# A helical minibinder against bacterial ApaG

The target was ApaG, a small bacterial protein, with this sequence: MYSAETDQVSVTVEPHFIAKESNSGVDYYIYSYTITLKNNGRQNCQLISRHWVIRDGLGREEHVVGDGVVGKQPVIRPGETYSYRSGCPLATPTGSMRGTYHMQDQSGGRFEIKIPLFFLRPDCPRFSPTTSSSASALY

The binder began as this 86-residue design: MKEELKRILKLFYDAVEKAIKNASKKLKKKIKKLKKKAEKALDKGDYKTTFRNVIVSYLALKEAGIKASNKMKNALVAIILFVIKN

The two are predicted to dock like this:
């Protein structure tokens, strides 16, 4: 479990190993990760966009930039949490992810919060669907 | 369930085809073959085979040094999470 806090908003990451697969002689590794944002501040905040930096086991970096998360730009009230799950395919057994969320406060001010560096490894806990109560908000 | 994955698959391959517009004929042919396999598998309800061909398509672009658009990556993640539910 990985965690960081910026401007009273905490970001917690739980990565999971899903599978090693092979298709047509190509090996790949599938990971998922659960993100929990908690607003420890006194004002609403809204997640506007994300910027991911994904590094594979060969040091190749990939950037992912997009509005919102899983098709949403949630407003998180003081004391509330918002959780979502996403996935990451790698061509190598290991890799890492880090990044930022671009946020907006109640007054319309913009600020960024850090997503802690976390590692994707085959010894990460495997995801268990029966223990997850959070909806995958994708589709 | 099948209809939602069909929509996401279309979004994914529309983005792939845009990204390879100026790529080699060899890569374009490989992607067309992989796309056809994914679509046929989806029509049969074989979501794992659909997924496998999508992943190999994505990795083929990375090996060729072609940057994936955010639309392509979002669709890819949606497909991954769809399969994880099973």
């Amino acid at each position: 479990m990985y965690s960081a806090e910026t401007d009273q908003v905490s970001v917690t990451v739980e990565p999971h190993f899903i599978a090693k697969e092979s298709n047509s002689g190509v090996d790949y590794y599938i990971y998922s990760y659960t993100i929990t944002l908690k607003n420890n501040g006194r004002q609403n905040c809204q997640l506007i966009s994300r910027h991911w930096v994904i590094r594979d086991g060969l040091g190749r970096e990939e950037h992912v930039v997009g509005d919102g998360v899983v098709g949403k730009q949630p407003v998180i009230r003081p004391g509330e949490t918002y959780s979502y799950r996403s996935g990451c395919p790698l061509a190598t057994p290991t890799g890492s992810m880090r990044g930022t969320y671009h946020m907006q406060d109640q007054s319309g001010g913009r600020f960024e919060i850090k997503i802690p560096l976390f590692f994707l490894r085959p010894d990460c806990p495997r995801f268990s669907p029966t223990t997850s109560s959070s909806a995958s908000a994708l589709y | 369930m099948k209809e939602e994955l069909k929509r996401i698959l279309k979004l994914f391959y529309d983005a792939v085809e845009k990204a390879i517009k100026n790529a080699s004929k060899k890569l374009k042919k490989k992607i067309k073959k992989l796309k056809k396999k994914a679509e046929k598998a989806l029509d049969k309800g074989d979501y794992k085979t659909t997924f496998r061909n999508v992943i190999v398509s994505y990795l083929a672009l990375k090996e060729a040094g072609i940057k994936a658009s955010n639309k392509m990556k979002n669709a890819l993640v949606a497909i991954i999470l769809f399969v994880i539910k099973n």

The site lay mostly on the target's β-strands. It included nonpolar and aromatic residues such as Y28, I30, V64 and P89, the polar N23 and S24, and the charged E21, R50, R60, E62 and R85.

Each variant was made from the incumbent, the best design up to that point, and compared with it. All structures described here, and all gains, losses and neutral results, came from computation and were not measured.

## Helices 3 and 4 and the target's charged residues

The first variant carried K85D, in binder helix 4, and its predicted binding was improved. The starting design could not be placed reliably on the target, so the lysine's contacts were unknown. In the variant, binder D85 formed a salt bridge with target R85. Replacing a positive side chain with a negative one plausibly turned repulsion from that arginine into attraction. This variant became the incumbent.

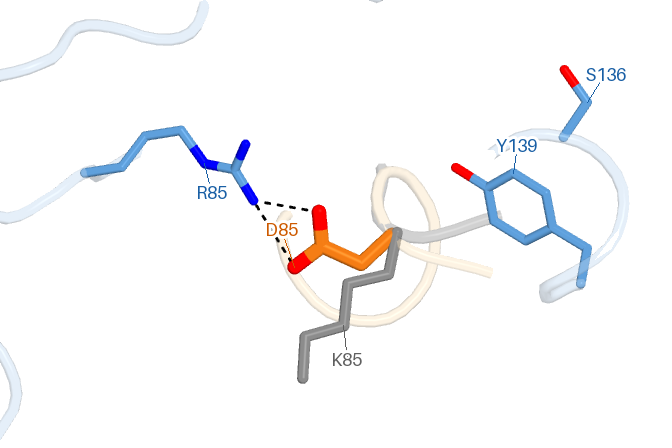
K85D is shown with target R85, S136 and Y139, with the old side chain in gray, the new one in orange and the target's residues in blue. The close-ups each come from a single predicted structure, whose polar contacts are dashed; the description keeps to bonds found in a majority of the models.

Y58F/L59P, in helix 3, left predicted binding essentially unchanged. Binder Y58 had hydrogen-bonded to target E62 and rested against P89, whereas phenylalanine, which lacks the hydroxyl, only grazed target Y28. Binder L59 had lain against target Y28 and A91, and the proline met V26 and Y28. Binder F51 gained contact with target E21, but the salt bridges to target E62 and R60 disappeared. Since proline also tends to disrupt helices, the contacts did not readily explain the neutral result. Neither mutation was kept.

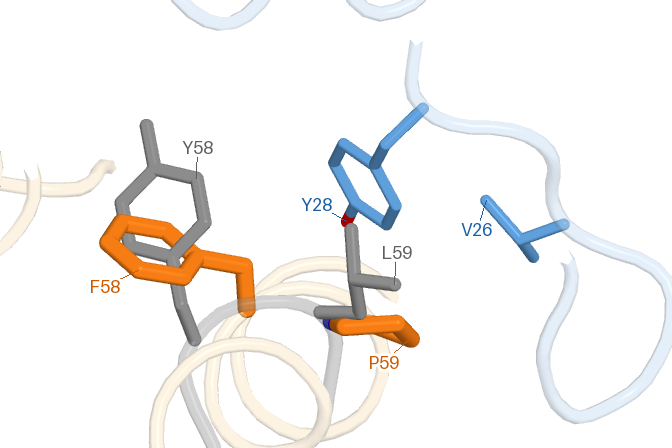
Y58F/L59P is shown with target V26 and Y28, with the old binder superimposed on the new pose.

In helix 4, N74W was predicted to be neutral. The asparagine's hydrogen bond to target R50 was lost, and the tryptophan found no lasting partner. That bond apparently contributed little, and the incumbent stayed.

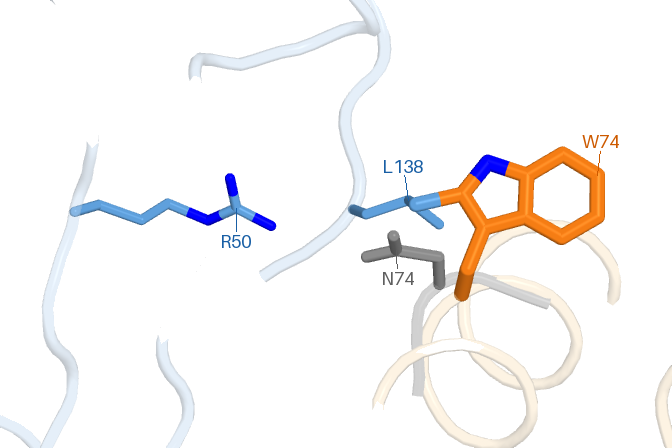
N74W is shown with target R50 and L138.

Shortening an acidic side chain in helix 3 with E63D had no appreciable predicted effect. Binder E63 had formed a salt bridge with target R60, which aspartate, one methylene shorter, could hardly reach. Binder L59 also lost contact with target A91. The bridge seemed dispensable, perhaps because water competes well for charged groups. E63 was retained.

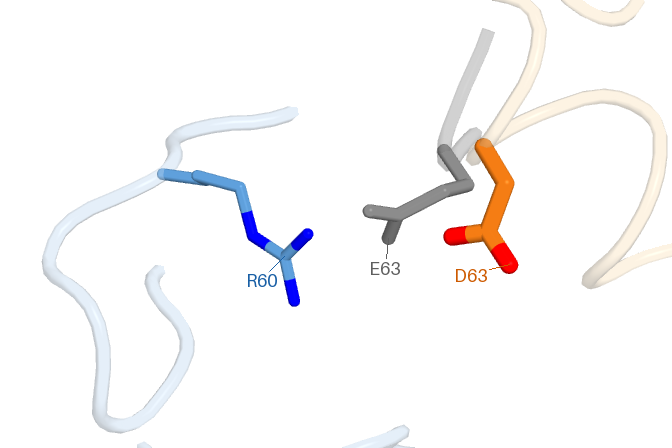
E63D is shown with target R60.

## Helices 1, 2 and 4

L5A, in helix 1, was predicted to bind about as well as the incumbent and was set aside. Neither residue made persistent contact with the target. Binder Y58 and L59 lost their packing against target P89 and A91, respectively, without evident cost.

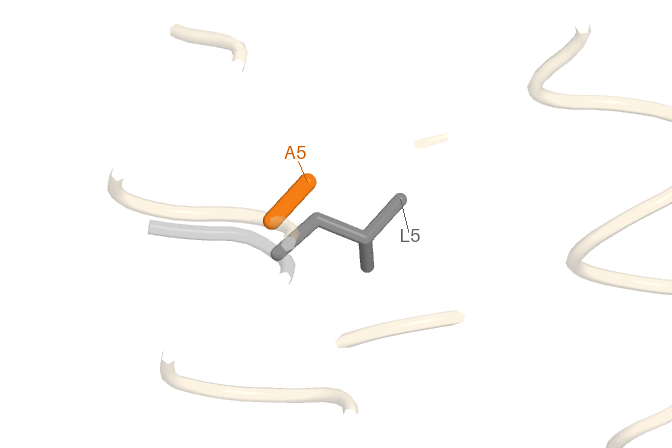
L5A is shown with no target residue near enough to draw.

With N74Q, in helix 4, predicted binding was unchanged. The longer amide gave up the hydrogen bond to target R50 and merely brushed G71. Two quite different replacements had now removed this bond without penalty, strengthening the inference that it mattered little. N74 stayed.

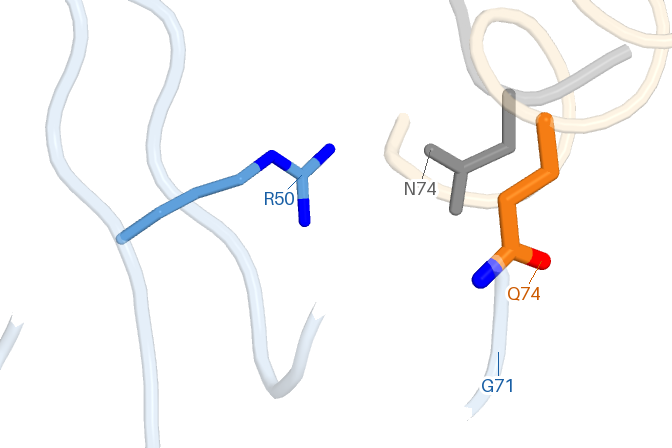
N74Q is shown with target R50 and G71.

The next variant, M1S/L34W, was predicted to bind better. Binder position 1, in the N-terminal loop, had no stable target contact before or after. In helix 2, L34 had also lacked a partner, but W34 packed against the target's loop residue S24 and hydrogen-bonded to it. Tryptophan offers a broad ring and an NH donor, making it the likelier source of the gain, although neither mutation was tried alone. Both were carried forward in the new incumbent.

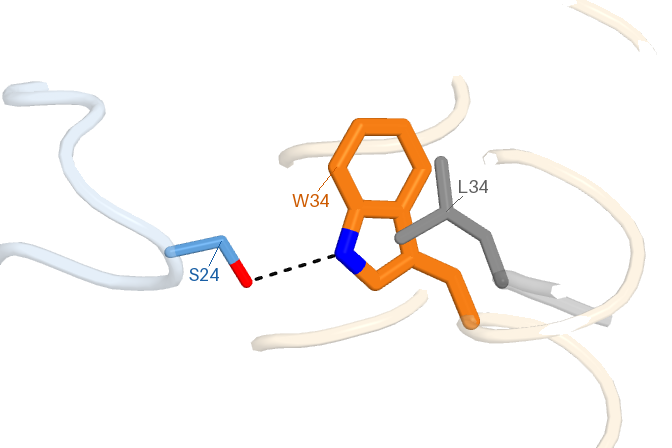
L34W is shown with target S24.

A78I, in helix 4, was predicted to be neutral and was not retained. Neither alanine nor the bulkier isoleucine engaged the target consistently, so the added nonpolar surface presumably had nothing there to bury itself against.

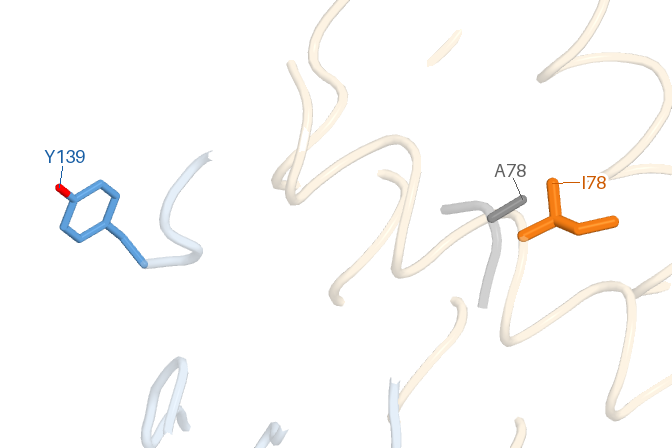
A78I is shown with target Y139.

## Helix 4 along target V64 and G66

For K73H, in helix 4, the predicted effect was large and positive. The lysine had packed against target E62 and V64, formed a salt bridge with E62 and hydrogen-bonded to the backbone of H63. Histidine kept only the V64 contact, but other binder residues adjusted. K62 packed against target E62, I80 settled against target G87, and N70 exchanged a hydrogen bond to the backbone of target V65 for one to target R50.

The shorter, mostly uncharged histidine may have let the helices seat better against the strands. If so, the benefit lay across the interface, and inspecting the mutated residue alone would have missed it. This variant became the incumbent.

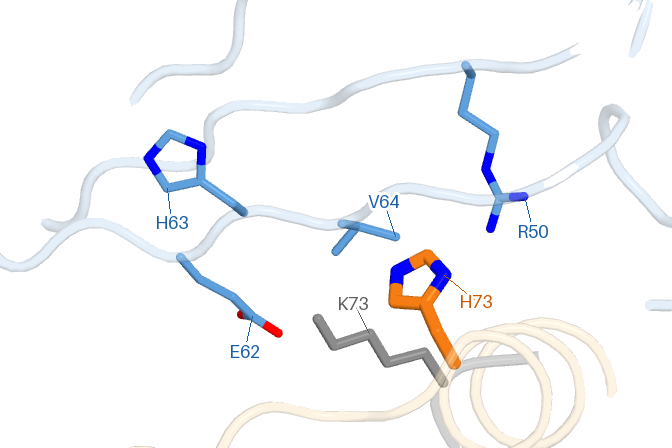
K73H is shown with target R50, E62, H63 and V64.

N70D, one turn earlier in helix 4, left predicted binding about the same. The asparagine had hydrogen-bonded to target R50 and lain against G66, while aspartate made a salt bridge with R50 and lost the G66 contact. A charged group costs more to remove from water, which may have offset the added attraction. The incumbent kept N70.

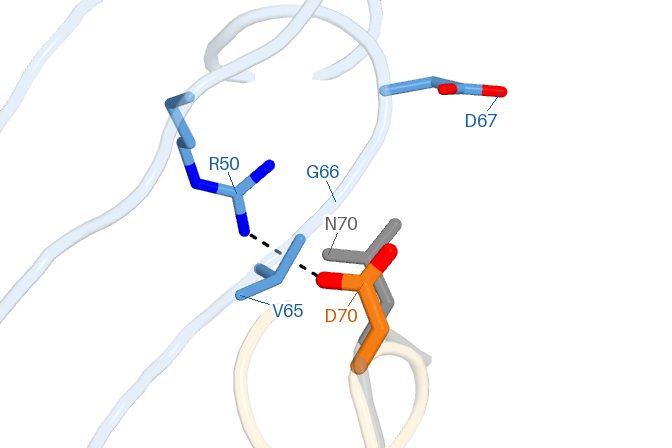
N70D is shown with target R50, V65, G66 and D67.

## Helices 2 and 3 around target N23 and S24

R52H, in helix 3, was predicted to be neutral. Binder R52 had formed a salt bridge with target E21 and met N23 through both packing and a backbone hydrogen bond. Histidine preserved the N23 packing and hydrogen-bonded to target Y28 instead. Binder W34 lost its contacts with target S24, and binder V56 parted from target N23. The new bond may have compensated for some of these losses, but the mutation was not adopted.

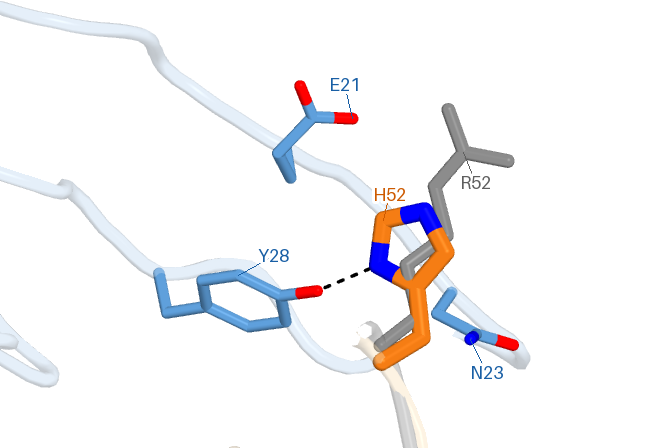
R52H is shown with target E21, N23 and Y28.

Placing two tyrosines in helix 3, R52Y/K62Y, reduced predicted binding. Binder Y52 lay against target N23 and Y28, without the arginine's bridge to E21. Binder Y62 abandoned the lysine's packing and salt bridge with target E62, hydrogen-bonding to target D56 and touching D56, R60 and A91. Contacts from binder W34 to target S24 and from binder I55 to target P89 also vanished. As R52H had shed the E21 bridge harmlessly, the change at position 62 or the bulk of the rings may have been responsible, but the pair could not be separated. It was discarded.

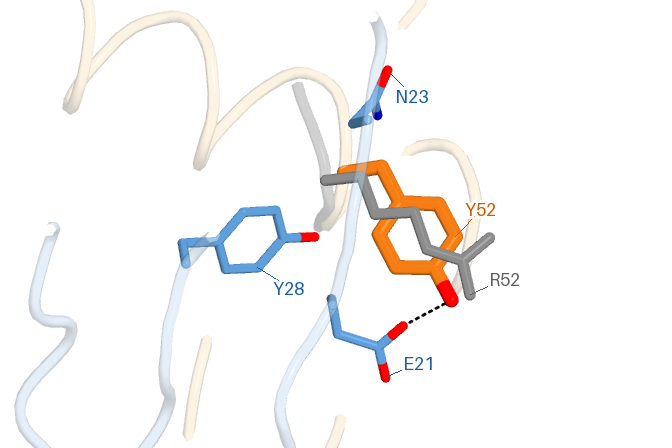
R52Y is shown with target E21, N23 and Y28.

W34H, in helix 2, was predicted to be strongly deleterious and was rejected. Histidine maintained neither the hydrogen bond nor the packing with target S24. Farther away, binder V56 separated from target Y28, and binder L81 from target S86. This single mutation showed that the predictions depended on the residue at position 34. The S24 contact could not be the whole reason, however, because R52H had lost it at no cost. The larger, more hydrophobic ring may also have supported the binder's fold or its orientation on the target.

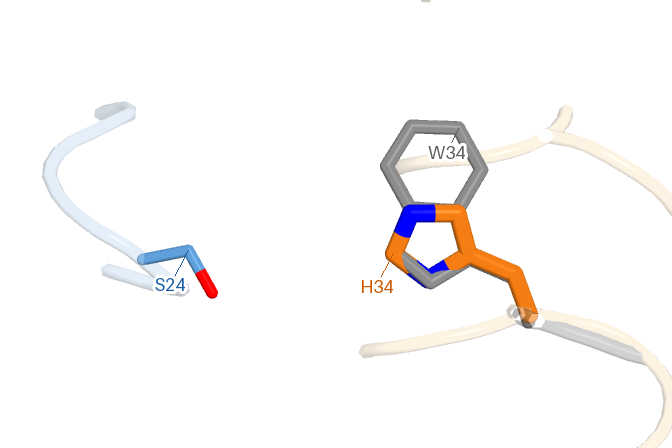
W34H is shown with target S24.

## Helix 1 and the surroundings of target R50

The conservative mutation R7K, in helix 1, made no real difference to predicted binding. Both side chains were positive, and neither held a steady contact with the target. R7 remained.

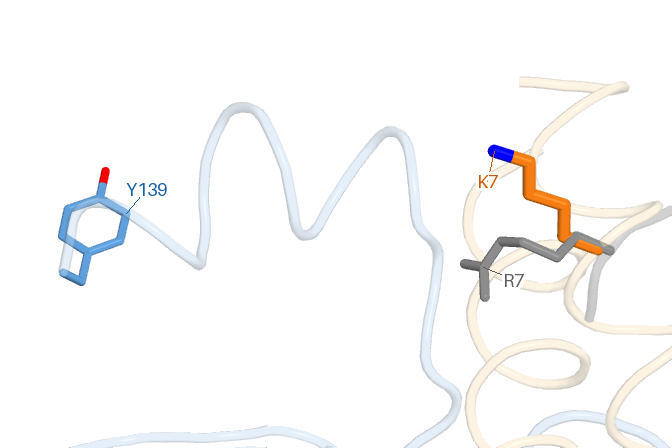
R7K is shown with target Y139.

The combination R7K/N70R was predicted to bind worse. Binder position 7 still had no partner. In helix 4, R70 kept the packing against target G66 but lost the hydrogen bond to R50. Because R7K alone had been neutral, N70R was the probable cause. A long, positive side chain near target R50 could bring both crowding and repulsion, consistent with the tolerance of the small, negative aspartate there. The incumbent stood.

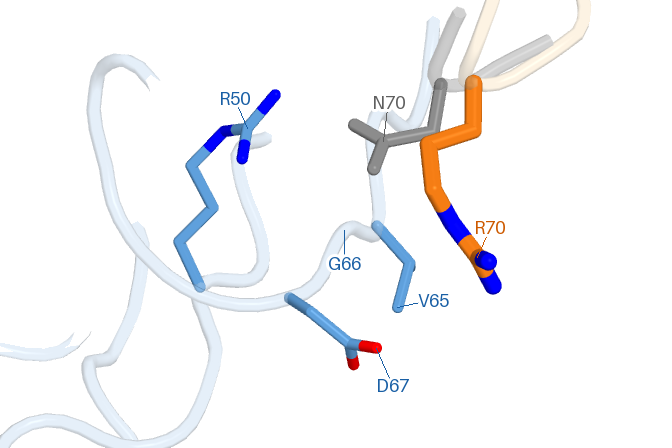
N70R is shown with target R50, V65, G66 and D67.

## The patch at target Y28 and P89 and its borders

I55Y/N70T, spanning helices 3 and 4, had a neutral predicted effect. Binder I55 had packed against target Y28, I30 and P89. Tyrosine kept Y28 and P89 and added a hydrogen bond to the backbone of target A91. Binder T70 bonded to the backbone of target V65 in place of the asparagine's contacts with R50 and G66.

The binder also shifted on the target. Its F51 moved from target I30 to Y28 and P89, its R52 reached target Y28, and its W34 left target S24. This looked like an alternative fit of similar quality, and it was not carried forward.

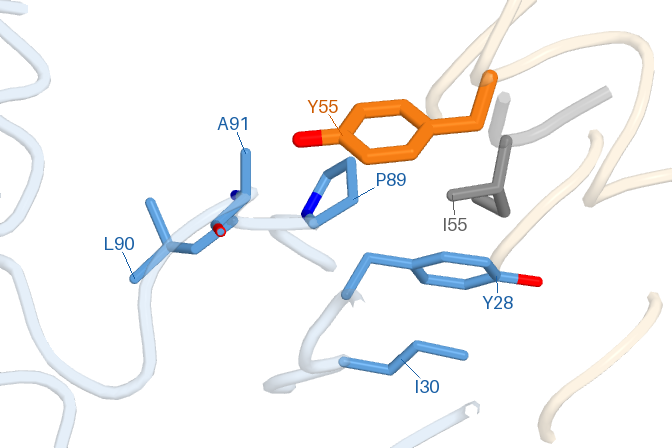
I55Y is shown with target Y28, I30, P89, L90 and A91.

With W34L/E63K, in helices 2 and 3, predicted binding was reduced. Leucine lost the tryptophan's contacts with target S24, and lysine lost the glutamate's salt bridge to target R60, with neither finding a new partner. The backbone hydrogen bond between binder R52 and target N23 also went, as did the packing of binder V56 against target Y28. Removing tryptophan was a plausible cause given W34H, but a positive charge near target R60 could have contributed. The variant was dropped.

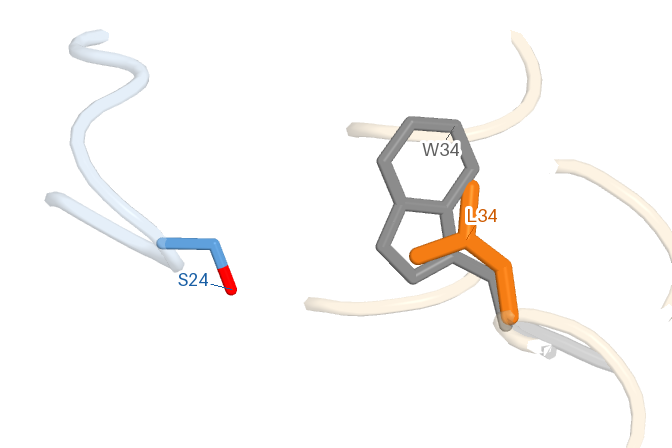
W34L is shown with target S24.

Y58R/D85W changed helices 3 and 4, and its predicted effect was negative. Binder R58 made a salt bridge with target E62, replacing the tyrosine's hydrogen bond to E62 and packing against P89. Binder W85 lay against target F127 and P129, giving up the aspartate's bridge to R85. Binder V56 and L59 gained contacts with target V26 and L90, respectively. The earlier benefit of K85D suggested that the lost charge pair outweighed the new packing, though Y58R may have shared the blame. Neither mutation was kept.

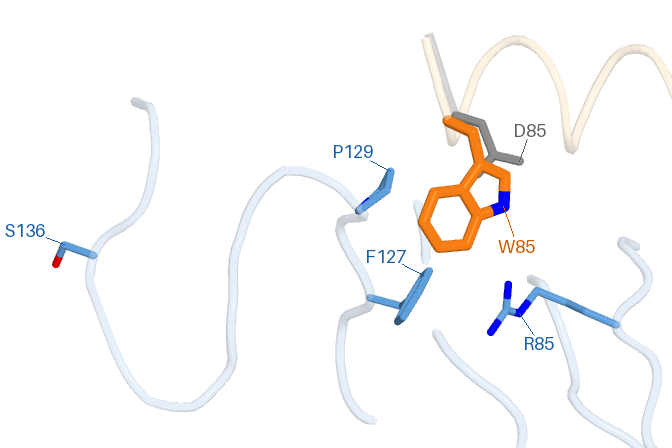
D85W is shown with target R85, F127, P129 and S136.

N53E, in helix 3, left predicted binding unchanged. The asparagine had only skimmed target N23, and the longer glutamate formed a hydrogen bond to it. Such a bond may do little more than replace one to water. The incumbent was retained.

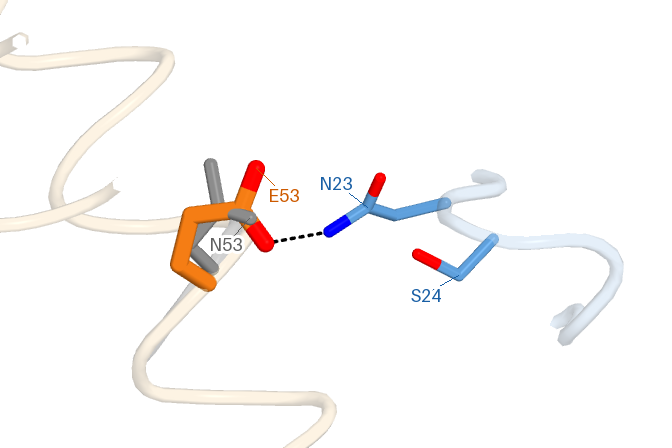
N53E is shown with target N23 and S24.

## The whole interface

The best design overall was M1S/L34W/K73H/K85D. It was predicted to bind far better than the starting design, and its interface was modelled with confidence.

Its sequence was: SKEELKRILKLFYDAVEKAIKNASKKLKKKIKKWKKKAEKALDKGDYKTTFRNVIVSYLALKEAGIKASNKMHNALVAIILFVIDN

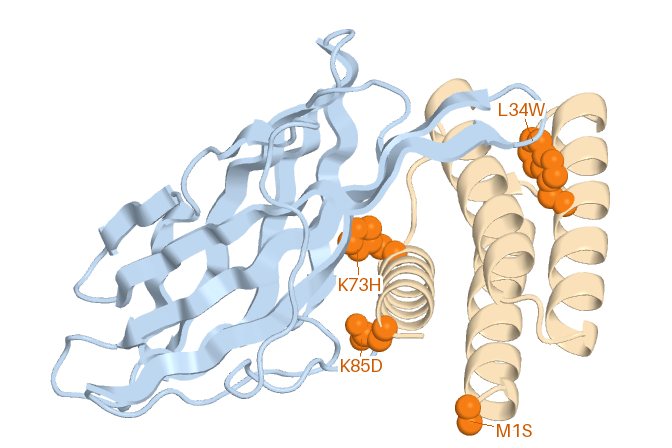
The final complex is shown with the target in pale blue, the binder in pale orange and the side chains that differ from the start as orange spheres.

The predictions favored a binder that laid nonpolar side chains from helices 3 and 4 across the target's strands. In helix 3, F51, I55, V56, Y58 and L59 together covered target Y28, I30, P89 and A91. In helix 4, L76, V77, I80 and L81 followed the target strand from R85 to P89, while I84 reached target I18 and F127. Most of these positions were never varied, so their role was inferred from the modelled structure.

The clearest preferences were for tryptophan at binder position 34, near target S24, for histidine over lysine at 73, against target V64, and for aspartate at 85, opposite target R85. Binder position 70, near target R50, accepted small polar or acidic side chains. Binder R52, K62 and E63 complemented target E21, E62 and R60, although each of those salt bridges was lost in at least one neutral variant.

The predictions argued against a smaller residue at binder position 34 and against arginine at 70. They also disfavored R52Y/K62Y, W34L/E63K and Y58R/D85W as pairs, each of which removed a charge complementary to the target. Extra bulk at binder positions 74 and 78 and an added hydrogen bond at 53 brought no predicted gain. The favored design combined a well-seated nonpolar face with matching charges around it.